Biochemist: A lone methionine sits on a helix in the site we are examining, on a wall-associated protein from Archangiaceae. The binder is a nanobody, numbered sequentially along its chain.

The target is: MSQALGSSEPPQCKGQQHHLISRRIAKGLSRHPTLKGLYEPRDPRLVSRAKDEQAHCGYQEWHRKVDEEVVNWLEQFPQATPKQFMDKLREIYSRPEMKARFPNGF

The starting nanobody is: ELQLVESGGGLVQAGGSLTVSCAASGRGFSTYILGWSRQAPGKERELVAVILPNGRTNYADTVKGRFTISRDNAKNTLYLQMNSLKPEDTAMYYCAAFSKRNPDLEYWGQGTQVTVSG

Predicted starting complex, target first:
């Protein structure tokens, strides 16, 4: 009784890769004095696999809030190093609700 | 792995110029994003200039127009030319290398002191 792979006609979100550098974050990075050019939109070095379709499909409120937080952080720290930026991303993705969505980190 | 050693720091009068250098040893110098950071007494370390492998440069607003970063891949050397120096530029200057492949990898030198008097 194999349940249908009917979810294959529209792209399935299950297990879909999440790119940590959204378009909004990339725009913030493009204005950052010292991090400009160091990261690409949808940078392939910064991906995480979502737990399931619900965790990643669409532009959800958790994603909007993460984007806003990161963009605000970039504006507050115009001389941040790449490591400081990476540490900020790790802090966000280590929060309980984010670990539930992305259990294997990035 | 990259090792970095700075040189060329010293005492200079306000309005003067100074160039600091960073010699690198190890593999892949030409592939790294390179930068200069500085740390004044009682302040956090701040990145002031960056040069990408393709030669594009970024500067903090506090030094733009006065500082010029450059790299010589044949000599594995990074430079920072500092003009119109001000007392607030006084700091320990650190050379840095950042891996594009692994953004967590940062290599730093031990620093060279720049002191601007007047």
């Amino acid at each position: 009784m194999s349940q249908a792979l009917g979810s294959s006609e529209p792209p399935q979100c299950k297990g879909q890769q999440h790119h940590l550098i959204s378009r909004r974050i990339a725009k913030g990075l493009s204005r950052h004095p010292t991090l400009k050019g160091l990261y690409e939109p949808r940078d392939p070095r910064l991906v995480s696999r979502a737990k399931d379709e619900q965790a990643h499909c669409g532009y959800q409120e958790w994603h909007r809030k993460v984007d806003e937080e990161v963009v605000n952080w970039l504006e507050q720290f115009p001389q941040a190093t790449p490591k400081q930026f990476m540490d900020k991303l790790r802090e966000i993705y280590s929060r309980p609700e984010m670990k539930a969505r992305f259990p294997n980190g990035f | 792995e990259l090792q970095l050693v700075e040189s060329g720091g010293g005492l200079v009068q306000a309005g003067g110029s100074l160039t600091v250098s960073c010699a690198a040893s190890g593999r892949g110098f030409s592939t790294y994003i390179l930068g200069w950071s500085r740390q004044a007494p009682g302040k956090e370390r701040e990145l002031v200039a960056v040069i990408l492998p393709n030669g594009r440069t970024n500067y903090a607003d506090t030094v733009k127009g006065r500082f010029t970063i450059s790299r010589d891949n044949a000599k594995n050397t990074l430079y920072l030319q500092m003009n119109s120096l001000k007392p607030e530029d006084t700091a320990m200057y650190y050379c840095a290398a950042f891996s594009k492949r692994n953004p967590d990898l940062e290599y730093w030198g031990q620093g060279t002191q720049v002191t601007v008097s007047g």

Structural biologist: Every structure and binding outcome here comes from prediction, and none is measured. The starting design has no reliable placement on the target, so its contacts are unknown.

Biochemist: The first step is L105→E, in the binder's CDR3 loop. Does the nanobody become less sticky?

Structural biologist: No, it is predicted to be about equally sticky. The glutamate finds no lasting contact with the target, and leucine stays.

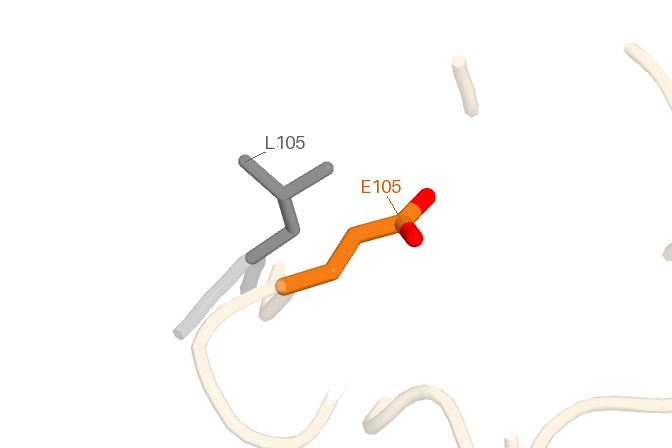
L105→E, with the old side chain gray and the new one orange; target residues, blue in these close-ups, are too distant to appear here. The close-ups each come from a single predicted structure, whose polar contacts are dashed; a bond that most other predictions lack is treated as absent in the text.

Biochemist: Does L52→N, in CDR2, leave the starting design's affinity intact?

Structural biologist: No, predicted affinity drops. The placement remains uncertain, so I can only suggest that a small polar amide suits this position less than a hydrophobic side chain.

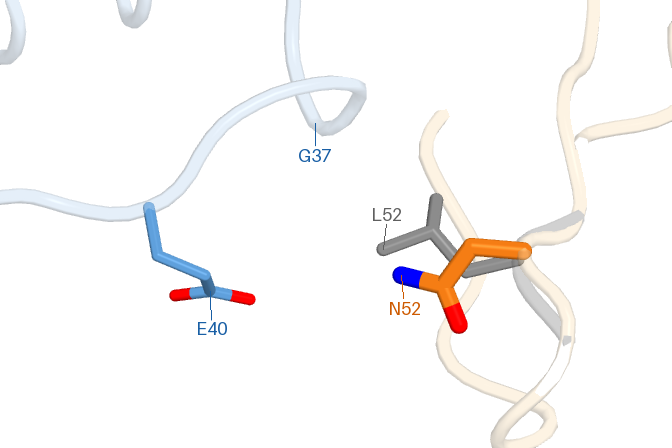
L52→N near target G37 and E40, with the old binder laid onto the new pose.

Biochemist: Does N58→S, also in CDR2, strengthen the starting design's hold?

Structural biologist: No, modelled binding gets weaker. Serine has less reach for hydrogen bonding, but without a trustworthy complex I cannot name a lost partner.

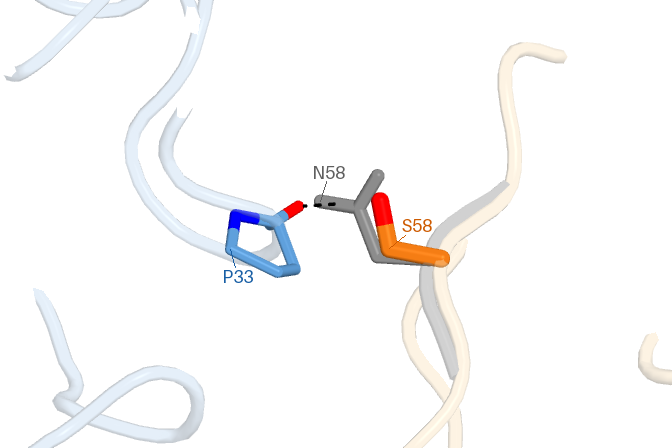
N58→S near target P33, with the old binder laid onto the new pose.

Biochemist: With V50→N in CDR2 instead, is binding tightened or loosened?

Structural biologist: Loosened, by the look of the prediction. No clear docking emerges. Valine favors a beta strand more than asparagine does, so the base of the loop may suffer.

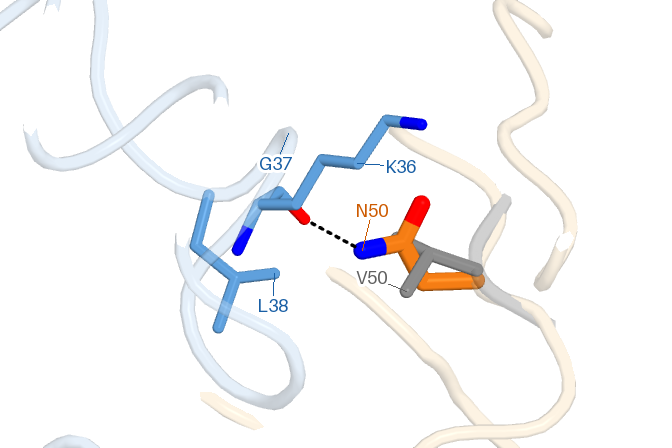
V50→N near target K36, G37 and L38, with the old binder laid onto the new pose.

Biochemist: Still on the starting design, is K100→R in CDR3 a gain or a loss?

Structural biologist: A wash, as computed. The positive charge is preserved, the binding geometry is still unresolved, and lysine stays.

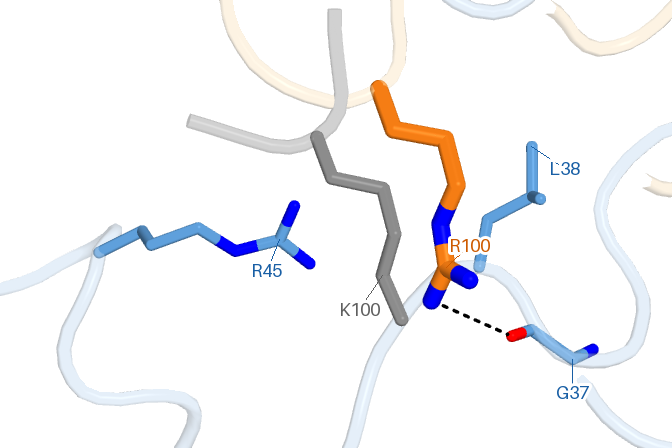
K100→R with target G37, L38 and R45.

Biochemist: Back in CDR2, where the leucine has no known partner, does L52→F make the binder less sticky?

Structural biologist: No, it is predicted to be far stickier, and this becomes the best design so far. The nanobody now has a defined placement, with F52 resting against target G37 and L38. Glycine leaves its backbone accessible to a flat ring, and leucine offers a hydrophobic neighbor. That plausibly explains why phenylalanine beats leucine here while asparagine trails both.

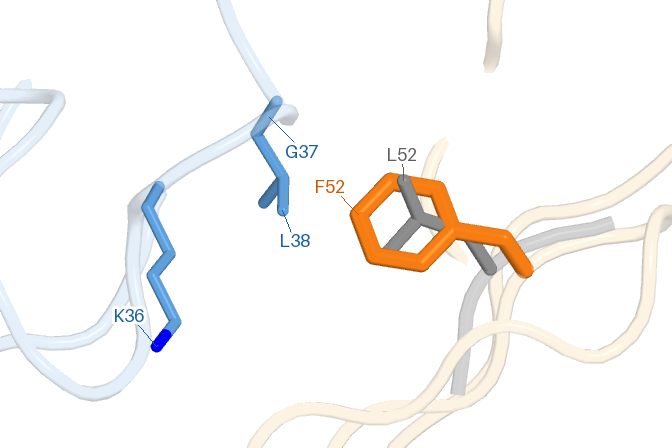
L52→F with target K36, G37 and L38.

Biochemist: With F52 in place, binder K100 makes a backbone hydrogen bond to target R45. Does K100→R leave affinity intact now?

Structural biologist: No, predicted affinity drops sharply, and the defined placement is lost. Arginine has the same backbone, so perhaps its broad guanidinium group fits poorly. The same mutation may have looked harmless earlier because there was no settled interface to disturb.

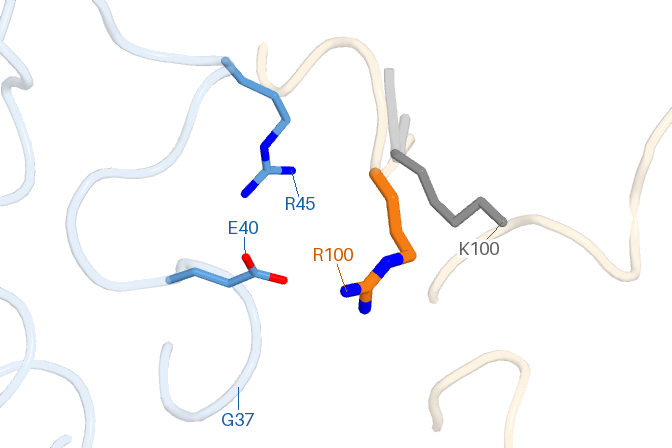
K100→R with target G37, E40 and R45.

Biochemist: Binder N58 lies against target T34 and K36 and hydrogen-bonds to their backbones. Does N58→S strengthen the hold of this design?

Structural biologist: No, computed binding gets much weaker, with no dependable docking. Serine is probably too short to replace an amide that can both donate and accept hydrogen bonds along that loop. Asparagine is preferred in both backgrounds.

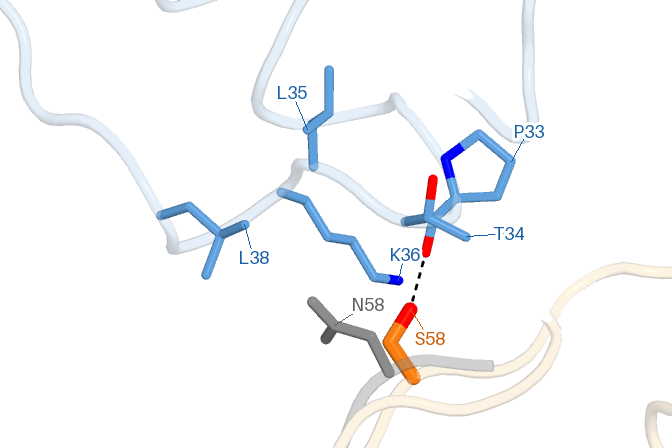
N58→S with target P33, T34, L35, K36 and L38.

Biochemist: P53 in CDR2 has no consistent contact with the target. With P53→S, is binding tightened or loosened?

Structural biologist: Greatly loosened in the model, and the placement becomes uncertain. Contacts don't explain it. Proline restricts the backbone, so it may hold the loop in a shape that presents neighboring F52.

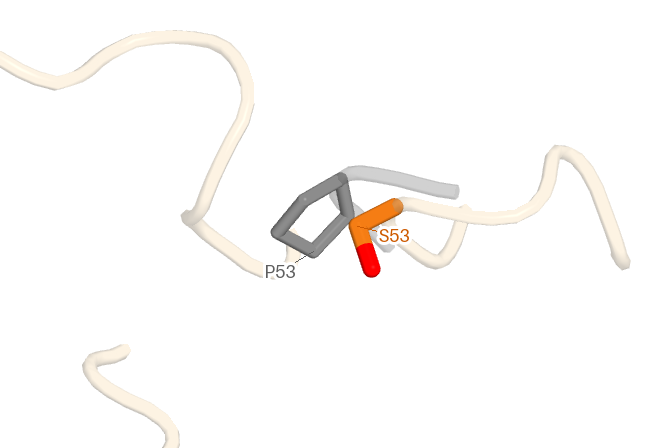
P53→S, with no target residue close enough to draw.

Biochemist: Y59 in CDR2 only grazes target P33 and T34. Is Y59→D a gain or a loss?

Structural biologist: A predicted gain, so D59 joins F52 in the best design so far. Aspartate grazes the same residues, which leaves the benefit of trading a ring for a small acid unexplained.

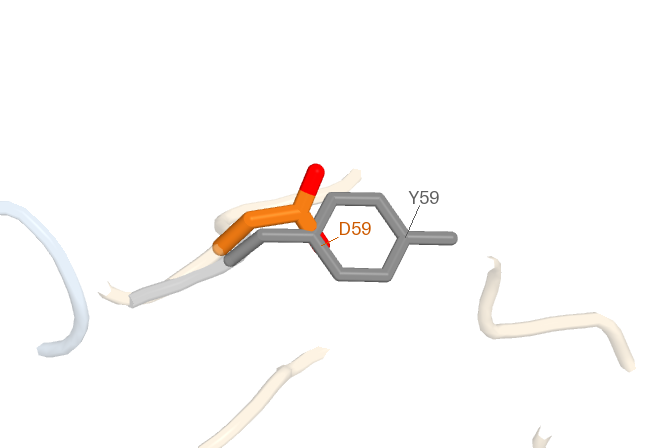
Y59→D, with no target residue close enough to draw.

Biochemist: R101 in CDR3 just brushes target R45. Does R101→Q make the binder less sticky?

Structural biologist: Yes, far less sticky by prediction. Glutamine keeps no steady hold on the target. Losing so light a touch hardly accounts for that, though arginine's length or charge might support the loop's shape.

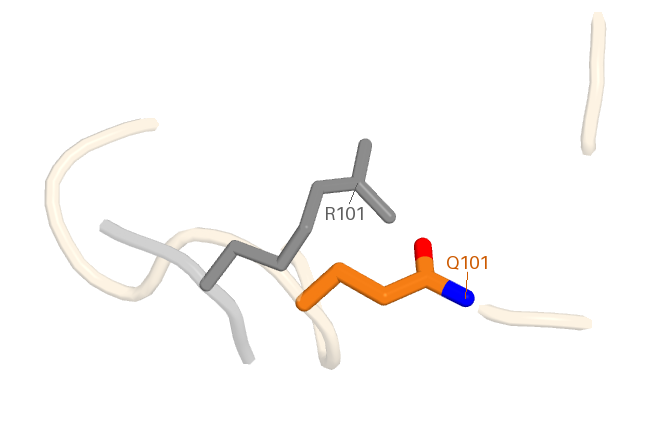
R101→Q, with the old binder laid onto the new pose and no target residue near enough to draw.

Biochemist: L105 in CDR3 has no regular partner on the target. Does L105→K leave affinity intact?

Structural biologist: Predicted affinity actually increases, and K105 is carried forward with F52 and D59. The lysine has no regular partner either, but binder E106 now presses against target K83. The benefit may therefore be indirect, through a small adjustment of the loop.

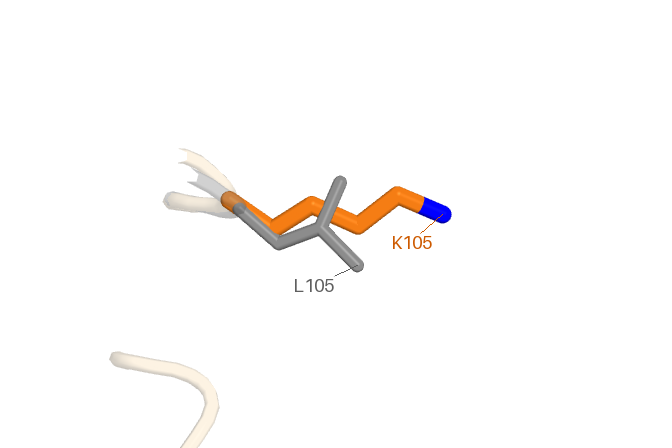
L105→K, with no target residue close enough to draw.

Biochemist: Binder K100 still has its backbone hydrogen bond to target R45. Does K100→L strengthen the hold?

Structural biologist: No, modelled binding gets far weaker, and the complex is no longer well defined. Since arginine also does badly once the interface forms, positive charge alone seems insufficient. Lysine's slim, flexible chain and charged tip may both matter.

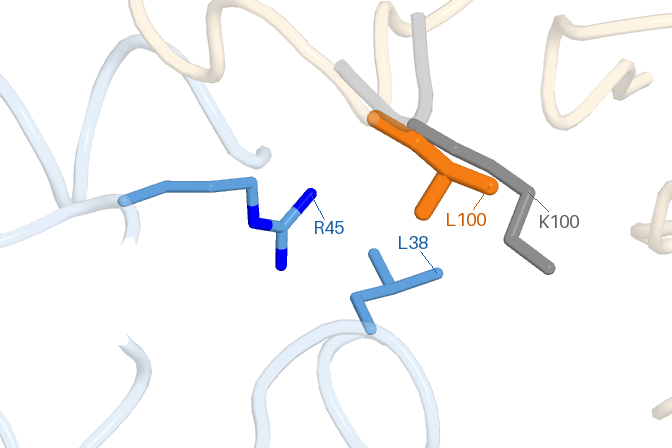
K100→L with target L38 and R45.

Biochemist: P103 in CDR3 nestles against target R45, L46 and that methionine, M86. With P103→E, is binding tightened or loosened?

Structural biologist: Much loosened, going by the prediction, with no convincing placement left. Proline offers a compact nonpolar ring to a largely hydrophobic patch. Glutamate would bring a charge there and free the backbone, costs that the nearby arginine apparently cannot offset.

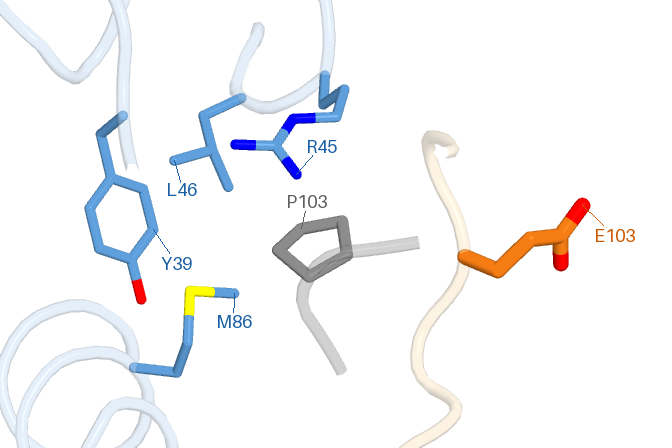
P103→E with target Y39, R45, L46 and M86, the variant laid onto the earlier design's pose.

Biochemist: Binder K105 makes no persistent target contact. Is reversing its charge with K105→E a gain or a loss?

Structural biologist: Seemingly neither in the model, so lysine stays. Glutamate also lacks a steady contact, and elsewhere binder T62 stops packing against target Q79. Lysine's earlier gain thus probably doesn't depend on positive charge. Polarity may help here, although glutamate brought no gain over leucine in the starting design.

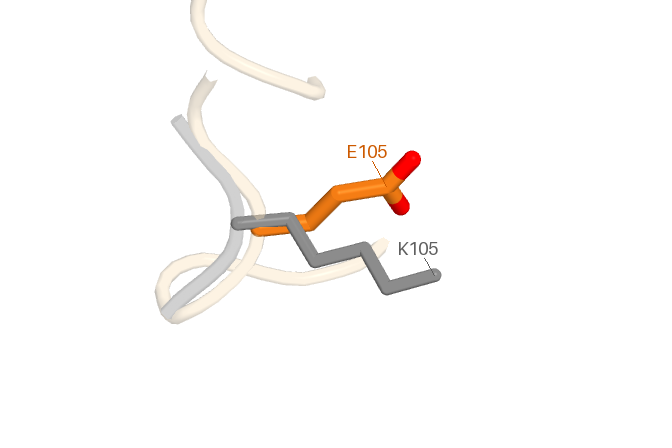
K105→E, with no target residue close enough to draw.

Biochemist: V50 in CDR2 lightly touches target T34 and L38. Does V50→L make the binder less sticky?

Structural biologist: Yes, it is expected to be much less sticky, and its docking becomes unreliable. Leucine may crowd the space beside the target loop. Together with the asparagine result, this suggests a preference for a small, beta-branched hydrophobic residue.

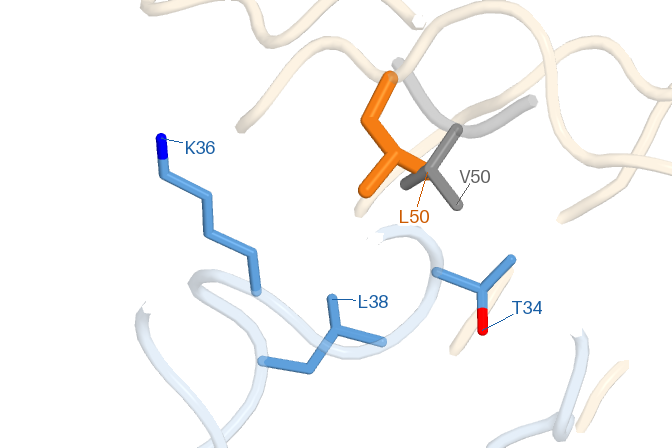
V50→L with target T34, K36 and L38.

Biochemist: Which design comes out best overall?

Structural biologist: The one carrying L52→F, Y59→D and L105→K. It is predicted to bind far better than the start, with a confidently modelled interface.

Its sequence is: ELQLVESGGGLVQAGGSLTVSCAASGRGFSTYILGWSRQAPGKERELVAVIFPNGRTNDADTVKGRFTISRDNAKNTLYLQMNSLKPEDTAMYYCAAFSKRNPDKEYWGQGTQVTVSG

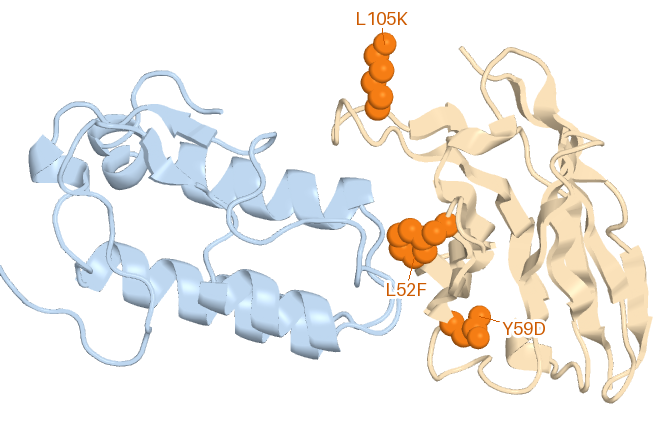
The final complex, with the target pale blue, the binder pale orange and the side chains that differ from the start as orange spheres.

Biochemist: What does this target want from a binder?

Structural biologist: Along the target loop from T34 to L38, the predictions favor an aromatic ring at binder position 52, an asparagine at 58 to bond with the backbone, and a compact valine at 50.

In CDR3, they favor lysine at 100, whose backbone bonds to target R45, and proline at 103 against target R45, L46 and M86. Binder D104 adds a salt bridge to target R90, binder F98 covers target P82, and binder E106 lies against target K83 and bonds to its backbone.

The framework contributes too. Binder E46, L47, A60 and T62 gather around target Q79, with L47 also reaching target T34 and T81, while the binder's own R45 makes a backbone hydrogen bond to target Q84. These framework residues, like F98, D104 and E106, are never varied, so their value is inferred from contacts alone.

At the margins, the predictions favor aspartate at 59 and accept either lysine or glutamate at 105. They argue against asparagine at 50 or 52, extra bulk at 50, a shorter side chain at 58, arginine or leucine at 100, and an acid at 103. They also favor keeping binder P53 and R101, however little those residues touch the target.